Engineer: The binder covers a patch of strands and loops on a UPF0033 domain-containing protein from Bacillota, where acidic and hydrophobic side chains lie close together.

The target sequence, possibly a single domain, is MIEVDCLGEICPVPIIRIKENLKSMKSGDSIKVVTDHSCTQQSVMDFFKNKKFKVQCEEVINGVWEITVIKG

The starting design, a 90-residue minibinder, is SKEEEVQRIFRAIIRELGALKSRGEINAENVGNAIVSVFRSFGFEARAEKISEDKFRLSVNGRSVELDVKKSPVEFYRKLYKIIEEVVNQ

Here is the predicted structure of the unmutated complex.
């Protein structure tokens, strides 16, 4: 499992960081991204739409979300 | 409101930690100093005691918490948010 701390980072920096980590992922691997910006949440959902990944999102602190991306 | 003050402190810390991230300067000493500086700017008594290269003890107005910059980001930010709430709601 890979964890990426993207608090304080705005688009497109977080999605770029996520893309860099995708290269090392195998089927069943996951990446967790922590963000405080809704644009990051949307960009992740948009990027992984119709791809072999499952995306989950949870508000873990007031104004902070953890996005989990699981490779199919 | 108290919630607004909690958020203002949290966001200020996030901004300082973001600057450290962009410079590749994340470690216990730098993160501890940044957090202490923010708390002091809001009028709180704060200090950080280095425990190891990755871990420090943050003390604010007599309350303390251990923080680890290499552990899960969610765990780090939950601990940070909690101590902010505690000192603001005193």
């Amino acid at each position: 499992m890979i964890e990426v701390d993207c608090l304080g980072e705005i688009c497109p920096v977080p999605i770029i960081r996520i893309k860099e980590n995708l290269k090392s992922m195998k089927s069943g691997d996951s990446i967790k991204v922590v963000t405080d910006h809704s644009c990051t949440q949307q960009s992740v959902m948009d990027f992984f739409k119709n791809k072999k990944f499952k995306v989950q999102c949870e508000e873990v602190i007031n104004g902070v979300w953890e996005i989990t991306v699981i490779k199919g | 409101s108290k919630e607004e003050e909690v958020q203002r402190i949290f966001r200020a810390i996030i901004r300082e930690l973001g600057a450290l991230k962009s410079r590749g300067e994340i470690n216990a000493e730098n993160v501890g100093n940044a957090i202490v500086s923010v708390f002091r700017s809001f009028g709180f008594e704060a200090r950080a005691e280095k425990i190891s290269e990755d871990k420090f003890r943050l003390s604010v107005n007599g309350r303390s918490v251990e923080l680890d910059v290499k552990k899960s980001p969610v765990e780090f930010y939950r601990k940070l948010y909690k101590i902010i709430e505690e000192v603001v709601n005193q």

How do they meet?

Analyst: All structures and binding effects here are computed, not measured. The binder uses its first and third helices, which together reach the target's acidic Glu3, Asp5 and Asp36 and its hydrophobic Leu7, Val34, Val60, Ile61 and Val64. Each mutant is compared with the parent, meaning the best design so far, and every replacement is in the binder.

Engineer: Which binds more tightly, the parent or a mutant with Gln7Ile and Pro73Phe?

Analyst: The parent, by prediction. Binder Pro73, in helix 3, rests against target Glu3, Asp5 and Val34, while binder Gln7, in helix 1, only grazes target Asn62. The mutant has no reliable placement on the target. Phenylalanine may be too bulky, but either replacement could be responsible.

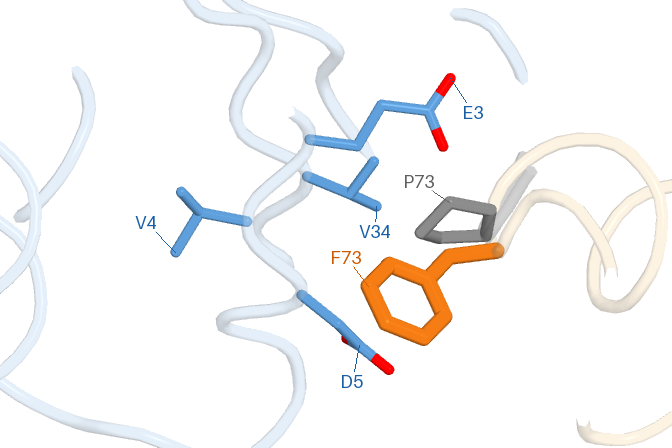
Pro73Phe beside target Glu3, Val4, Asp5 and Val34, with the old side chain gray, the new one orange and target residues blue. These views use one predicted model apiece and draw its polar contacts as dashes; the text follows the consensus of the predictions, so the two can differ.

Engineer: How would you classify Arg11Asn with Arg78Met?

Analyst: As affinity-reducing in the predictions, so the parent stays. Binder Arg11, in helix 1, forms a salt bridge with target Asp36. Binder Arg78, in helix 3, hydrogen-bonds to the backbone of target Val60 and lies against Ile61. The mutant's position is uncertain, but removing positive charges facing an acidic surface plausibly hurts.

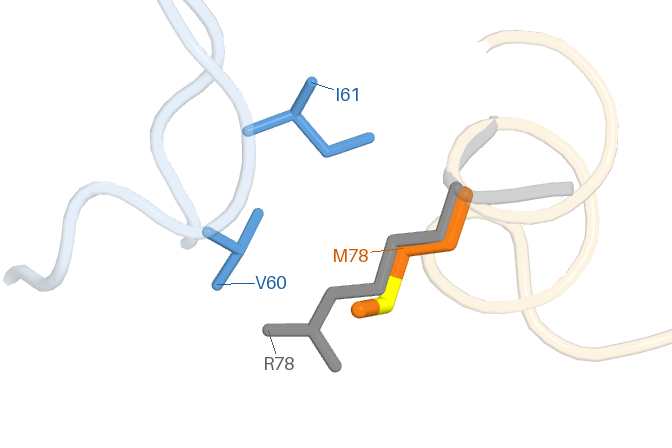
Arg78Met near target Val60 and Ile61.

Engineer: Does Gly18Ala with Pro73Ile enhance binding?

Analyst: Yes, the predicted gain is large, and this becomes the parent. Binder Ile73 keeps proline's packing partners and adds a backbone hydrogen bond to target Glu3; unlike proline, it has an amide hydrogen to donate. Binder Ala18 brushes target Leu7 and Gly8, where glycine had no steady contact, and may stabilize helix 1. Neither replacement can take sole credit.

Elsewhere, binder Lys21 gains a salt bridge to target Glu9 and a hydrogen bond to the Asp5 backbone, and binder Phe10 reaches target Ile61. Binder Tyr77 loses touch with target Asp5.

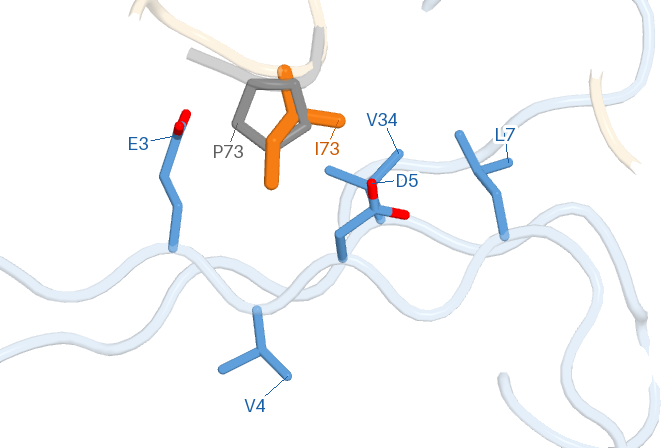
Pro73Ile among target Glu3, Val4, Asp5, Leu7 and Val34.

Engineer: Is Ile73Tyr worth synthesizing for tighter binding?

Analyst: No, it is predicted to bind far worse. Tyrosine keeps the backbone bond to target Glu3 but trades packing on Val34 for Val4. Binder Tyr77 regains target Asp5, while binder Phe10 leaves target Ile61. I infer that a compact, branched side chain fits this spot better than a large ring, so Ile73 stays.

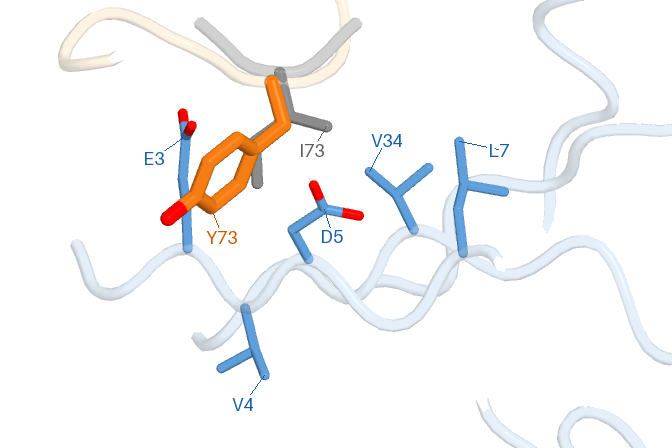
Ile73Tyr among target Glu3, Val4, Asp5, Leu7 and Val34.

Engineer: How does Lys21Leu with Ile73Met compare with the parent?

Analyst: The parent is predicted to bind much more tightly, and the mutant finds no dependable pose. Binder Lys21, in helix 1, pairs with target Asp5 and Glu9 and hydrogen-bonds to the backbone of Asp5 and Leu7. Leucine can do none of that, and methionine lacks isoleucine's branched shape. Either loss could matter.

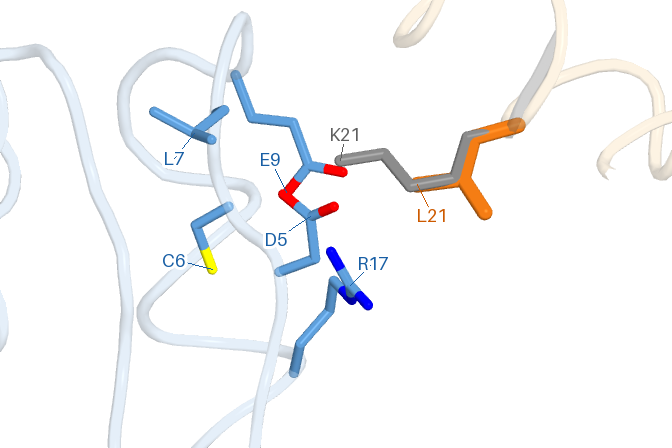
Lys21Leu, laid onto the parent's pose, near target Asp5, Leu7, Glu9 and Arg17.

Engineer: What class does Phe10Tyr fall into?

Analyst: Strongly affinity-reducing, as computed. Binder Phe10, in helix 1, sits against target Ile61 and Val64, and with tyrosine the complex can no longer be modelled with confidence. The only addition is a hydroxyl, which probably costs space or goes unpaired among these hydrophobic side chains. Phenylalanine stays.

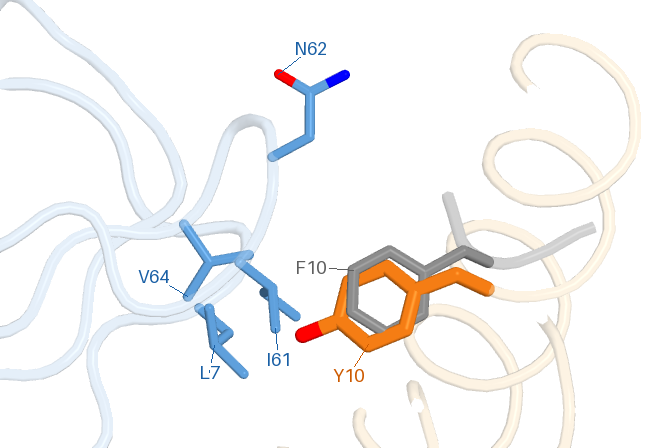
Phe10Tyr near target Leu7, Ile61, Asn62 and Val64.

Engineer: Is binding enhanced by Arg11Ala with Arg78Lys?

Analyst: No, predicted binding falls, and both arginines stay. Binder Ala11 gives up the salt bridge to target Asp36 and a hydrogen bond to the Gly63 backbone. Binder Lys78 lies against target Val60 and Ile61 but lacks arginine's backbone hydrogen bond. Binder Gln7 and Phe10 also lose contacts. The lost polar anchors are a likely cause, though their shares cannot be separated.

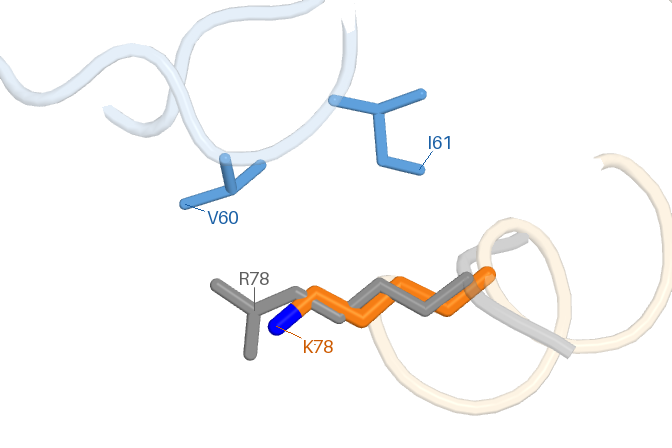
Arg78Lys beside target Val60 and Ile61.

Engineer: Would Ile73Gly with Tyr77Ser be worth making?

Analyst: No, I expect far weaker binding, so the parent stands. Binder Ile73 covers target Glu3, Asp5 and Val34, and binder Tyr77, a turn further along helix 3, covers target Leu7. The mutant has no trustworthy pose. Shrinking both presumably strips away packing surface, and glycine may also loosen the helix.

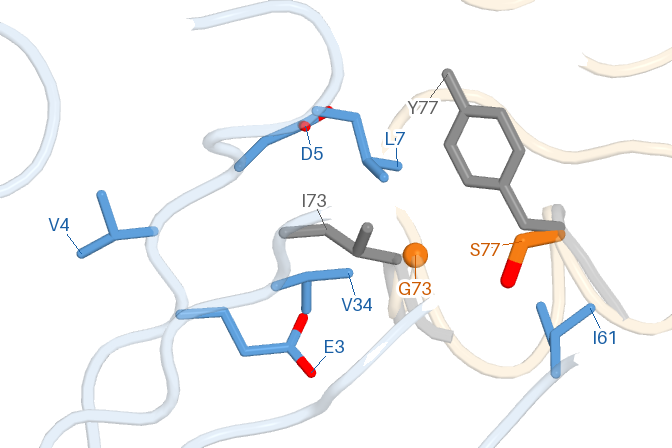
Ile73Gly and Tyr77Ser, laid onto the parent's pose, near target Glu3, Asp5, Leu7 and Val34.

Engineer: Which holds the target better, Glu3Ser or the parent?

Analyst: Neither; their predicted binding looks equivalent, and the parent is kept. Binder Glu3, early in helix 1, hydrogen-bonds to target Asn62, whereas serine makes no lasting contact. Binder Arg11 also loses its bond to target Gly63, and binder Ile73 picks up target Val4. The glutamate's bond seems dispensable, perhaps because water substitutes easily.

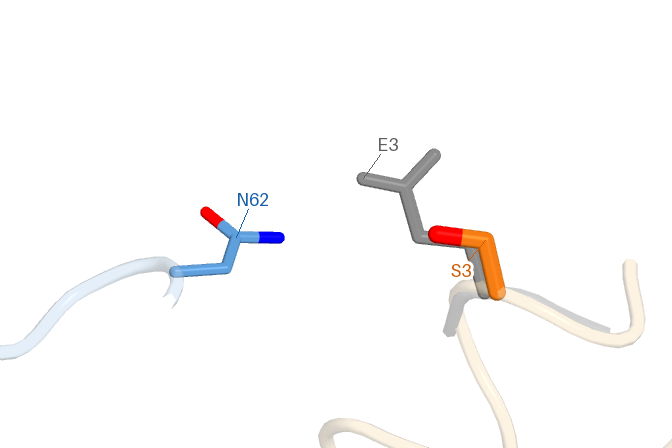
Glu3Ser near target Asn62.

Engineer: How do you classify Lys21Arg?

Analyst: As affinity-enhancing by prediction, and it is the new parent. Arginine keeps lysine's salt bridges to target Asp5 and Glu9 and its backbone hydrogen bonds, and remains near the like-charged target Arg17. Its broad guanidinium group may serve those partners with better geometry, though the unchanged contacts don't establish that.

Meanwhile, binder Tyr77 regains target Asp5 and binder Ile73 adds target Val4. Binder Gln7, Phe10 and Arg11 lose their contacts with target Asn62, Ile61 and Gly63, respectively.

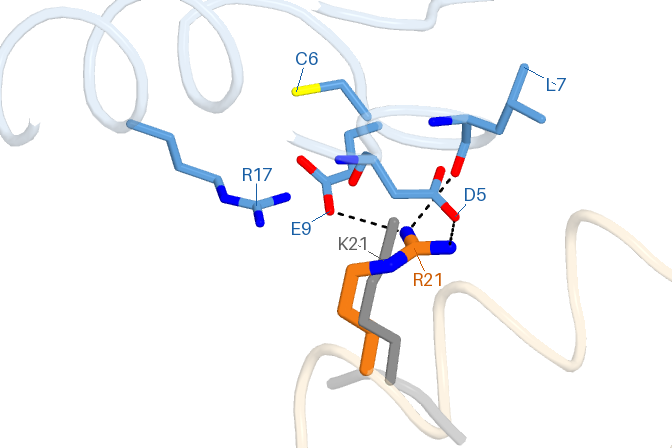
Lys21Arg among target Asp5, Cys6, Leu7, Glu9 and Arg17.

Engineer: Does Ile14Gly strengthen binding?

Analyst: Yes, modelled binding improves, and this mutant becomes the parent. Binder Ile14, in helix 1, presses on target Leu7, while glycine only skims Leu7 and Gly8. However, binder Phe10 now packs against that leucine, and binder Gln7 and Arg11 gain hydrogen bonds to the backbone of target Asn62 and Asp36, respectively. Removing bulk may let the helix settle more favorably, outweighing glycine's usual cost in a helix.

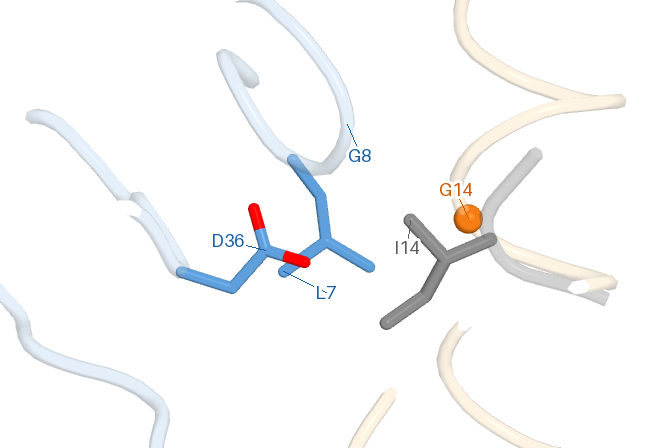
Ile14Gly near target Leu7, Gly8 and Asp36.

Engineer: Is a mutant with Val31Ala and Tyr77Trp worth synthesizing?

Analyst: No, its predicted binding is far worse, so neither is kept. Binder Trp77 retains the hydrogen bond to target Asp5 and the contact with Leu7, but loses tyrosine's packing on Asp5 and Val34. Binder position 31, in helix 2, has no steady target contact either way. The larger ring is the likelier culprit, though this pair alone cannot show it.

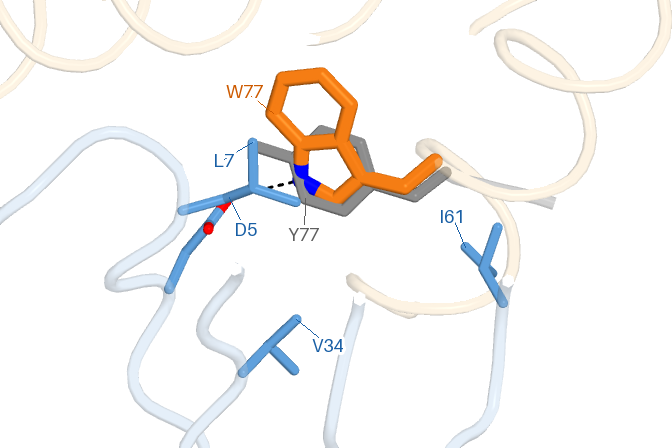
Tyr77Trp among target Asp5, Leu7, Val34 and Ile61.

Engineer: Between the parent and Val74Asn with Tyr77Leu, which binds more tightly?

Analyst: The parent, by a wide predicted margin. Binder Val74, in helix 3, meets target Val60, and asparagine would put a polar group against that hydrophobic partner. Leucine at binder position 77 cannot supply tyrosine's hydrogen bond to target Asp5. With no convincing pose for the mutant, both explanations remain tentative.

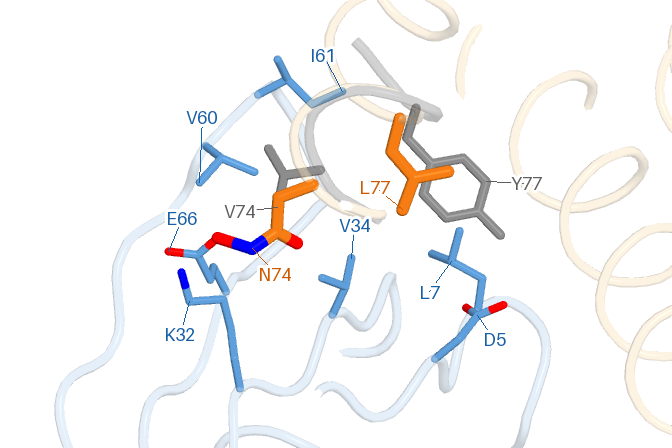
Val74Asn and Tyr77Leu near target Asp5, Leu7, Val34, Val60 and Ile61.

Engineer: Is Leu17His enhancing, reducing or neutral?

Analyst: It is predicted to reduce affinity, so leucine stays. Binder Leu17, in helix 1, has no persistent target contact, and histidine only just reaches target Asp5. That hardly explains the loss; leucine may instead support the binder's own fold.

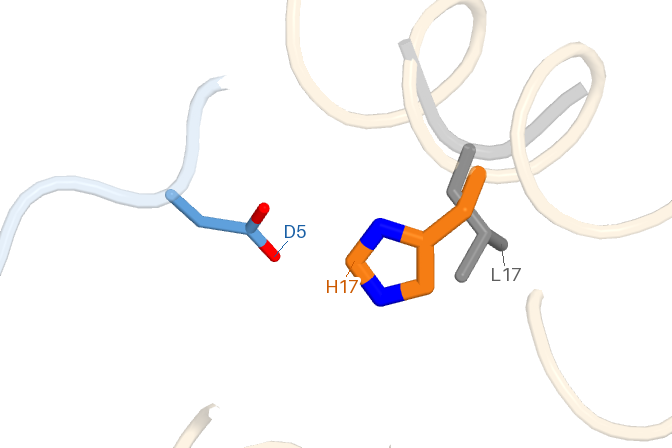
Leu17His near target Asp5.

Engineer: Does Val31Ala with Ser64Val improve binding?

Analyst: No, computed binding is essentially unaltered, and the parent remains. Binder positions 31, in helix 2, and 64, in strand 3, make no steady target contact before or after, which fits the lack of effect.

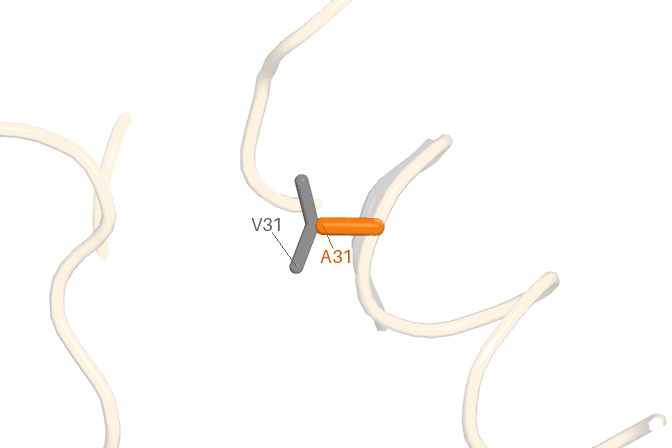
Val31Ala, with no target residue close enough to be drawn.

Engineer: Is Val31Ala worth making by itself?

Analyst: Probably not; predicted binding looks unchanged, so valine stays. Neither side chain engages the target. This suggests that Tyr77Trp caused the large loss when the two were combined.

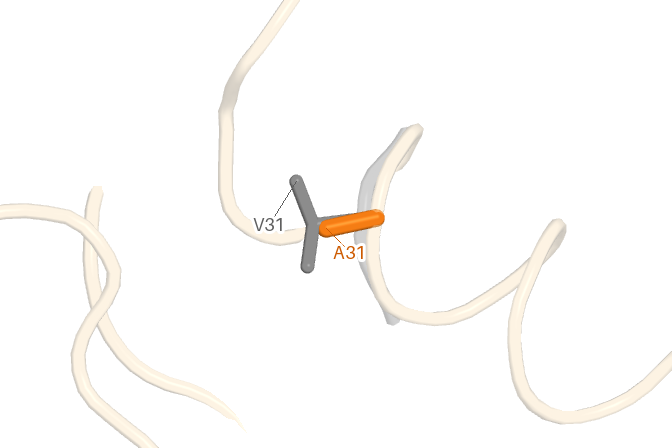
Val31Ala alone, with no target residue near enough to show.

Engineer: Which design comes out best overall?

Analyst: The one carrying Ile14Gly, Gly18Ala, Lys21Arg and Pro73Ile. It has a confidently modelled interface and is predicted to bind far better than the starting design.

Its sequence is SKEEEVQRIFRAIGRELAALRSRGEINAENVGNAIVSVFRSFGFEARAEKISEDKFRLSVNGRSVELDVKKSIVEFYRKLYKIIEEVVNQ

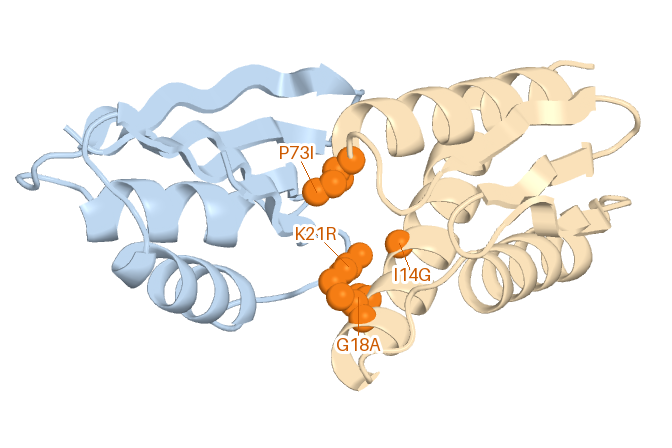
The final complex, with the target pale blue, the binder pale orange and side chains that differ from the start as orange spheres.

Engineer: What does this target want from a binder?

Analyst: The predictions favor closely fitted hydrophobic packing alongside positive charges. On binder helix 3, that means isoleucine at 73 over target Glu3, Val4, Asp5 and Val34, and tyrosine at 77 to bond with Asp5 while covering Leu7 and Val34. Binder Val74, Arg78 and Tyr81 cover target Val60 and Ile61, although their individual contributions are untested.

On binder helix 1, they favor phenylalanine at 10 against target Leu7 and Val64, and arginine at 21 for target Asp5 and Glu9. Small residues suit the stretch facing target Leu7 and Gly8: glycine at 14 and, less certainly, alanine at 18. Binder Arg11 looks worth keeping for target Asp36, though it only changes together with Arg78.

Binder positions 3, 31 and 64 appear tolerant. The predictions argue against large rings at 73, a hydroxyl on the ring at 10, histidine at 17 and tryptophan at 77, and more tentatively against shrinking Tyr77 or removing the positive charges that face the target's acidic side chains.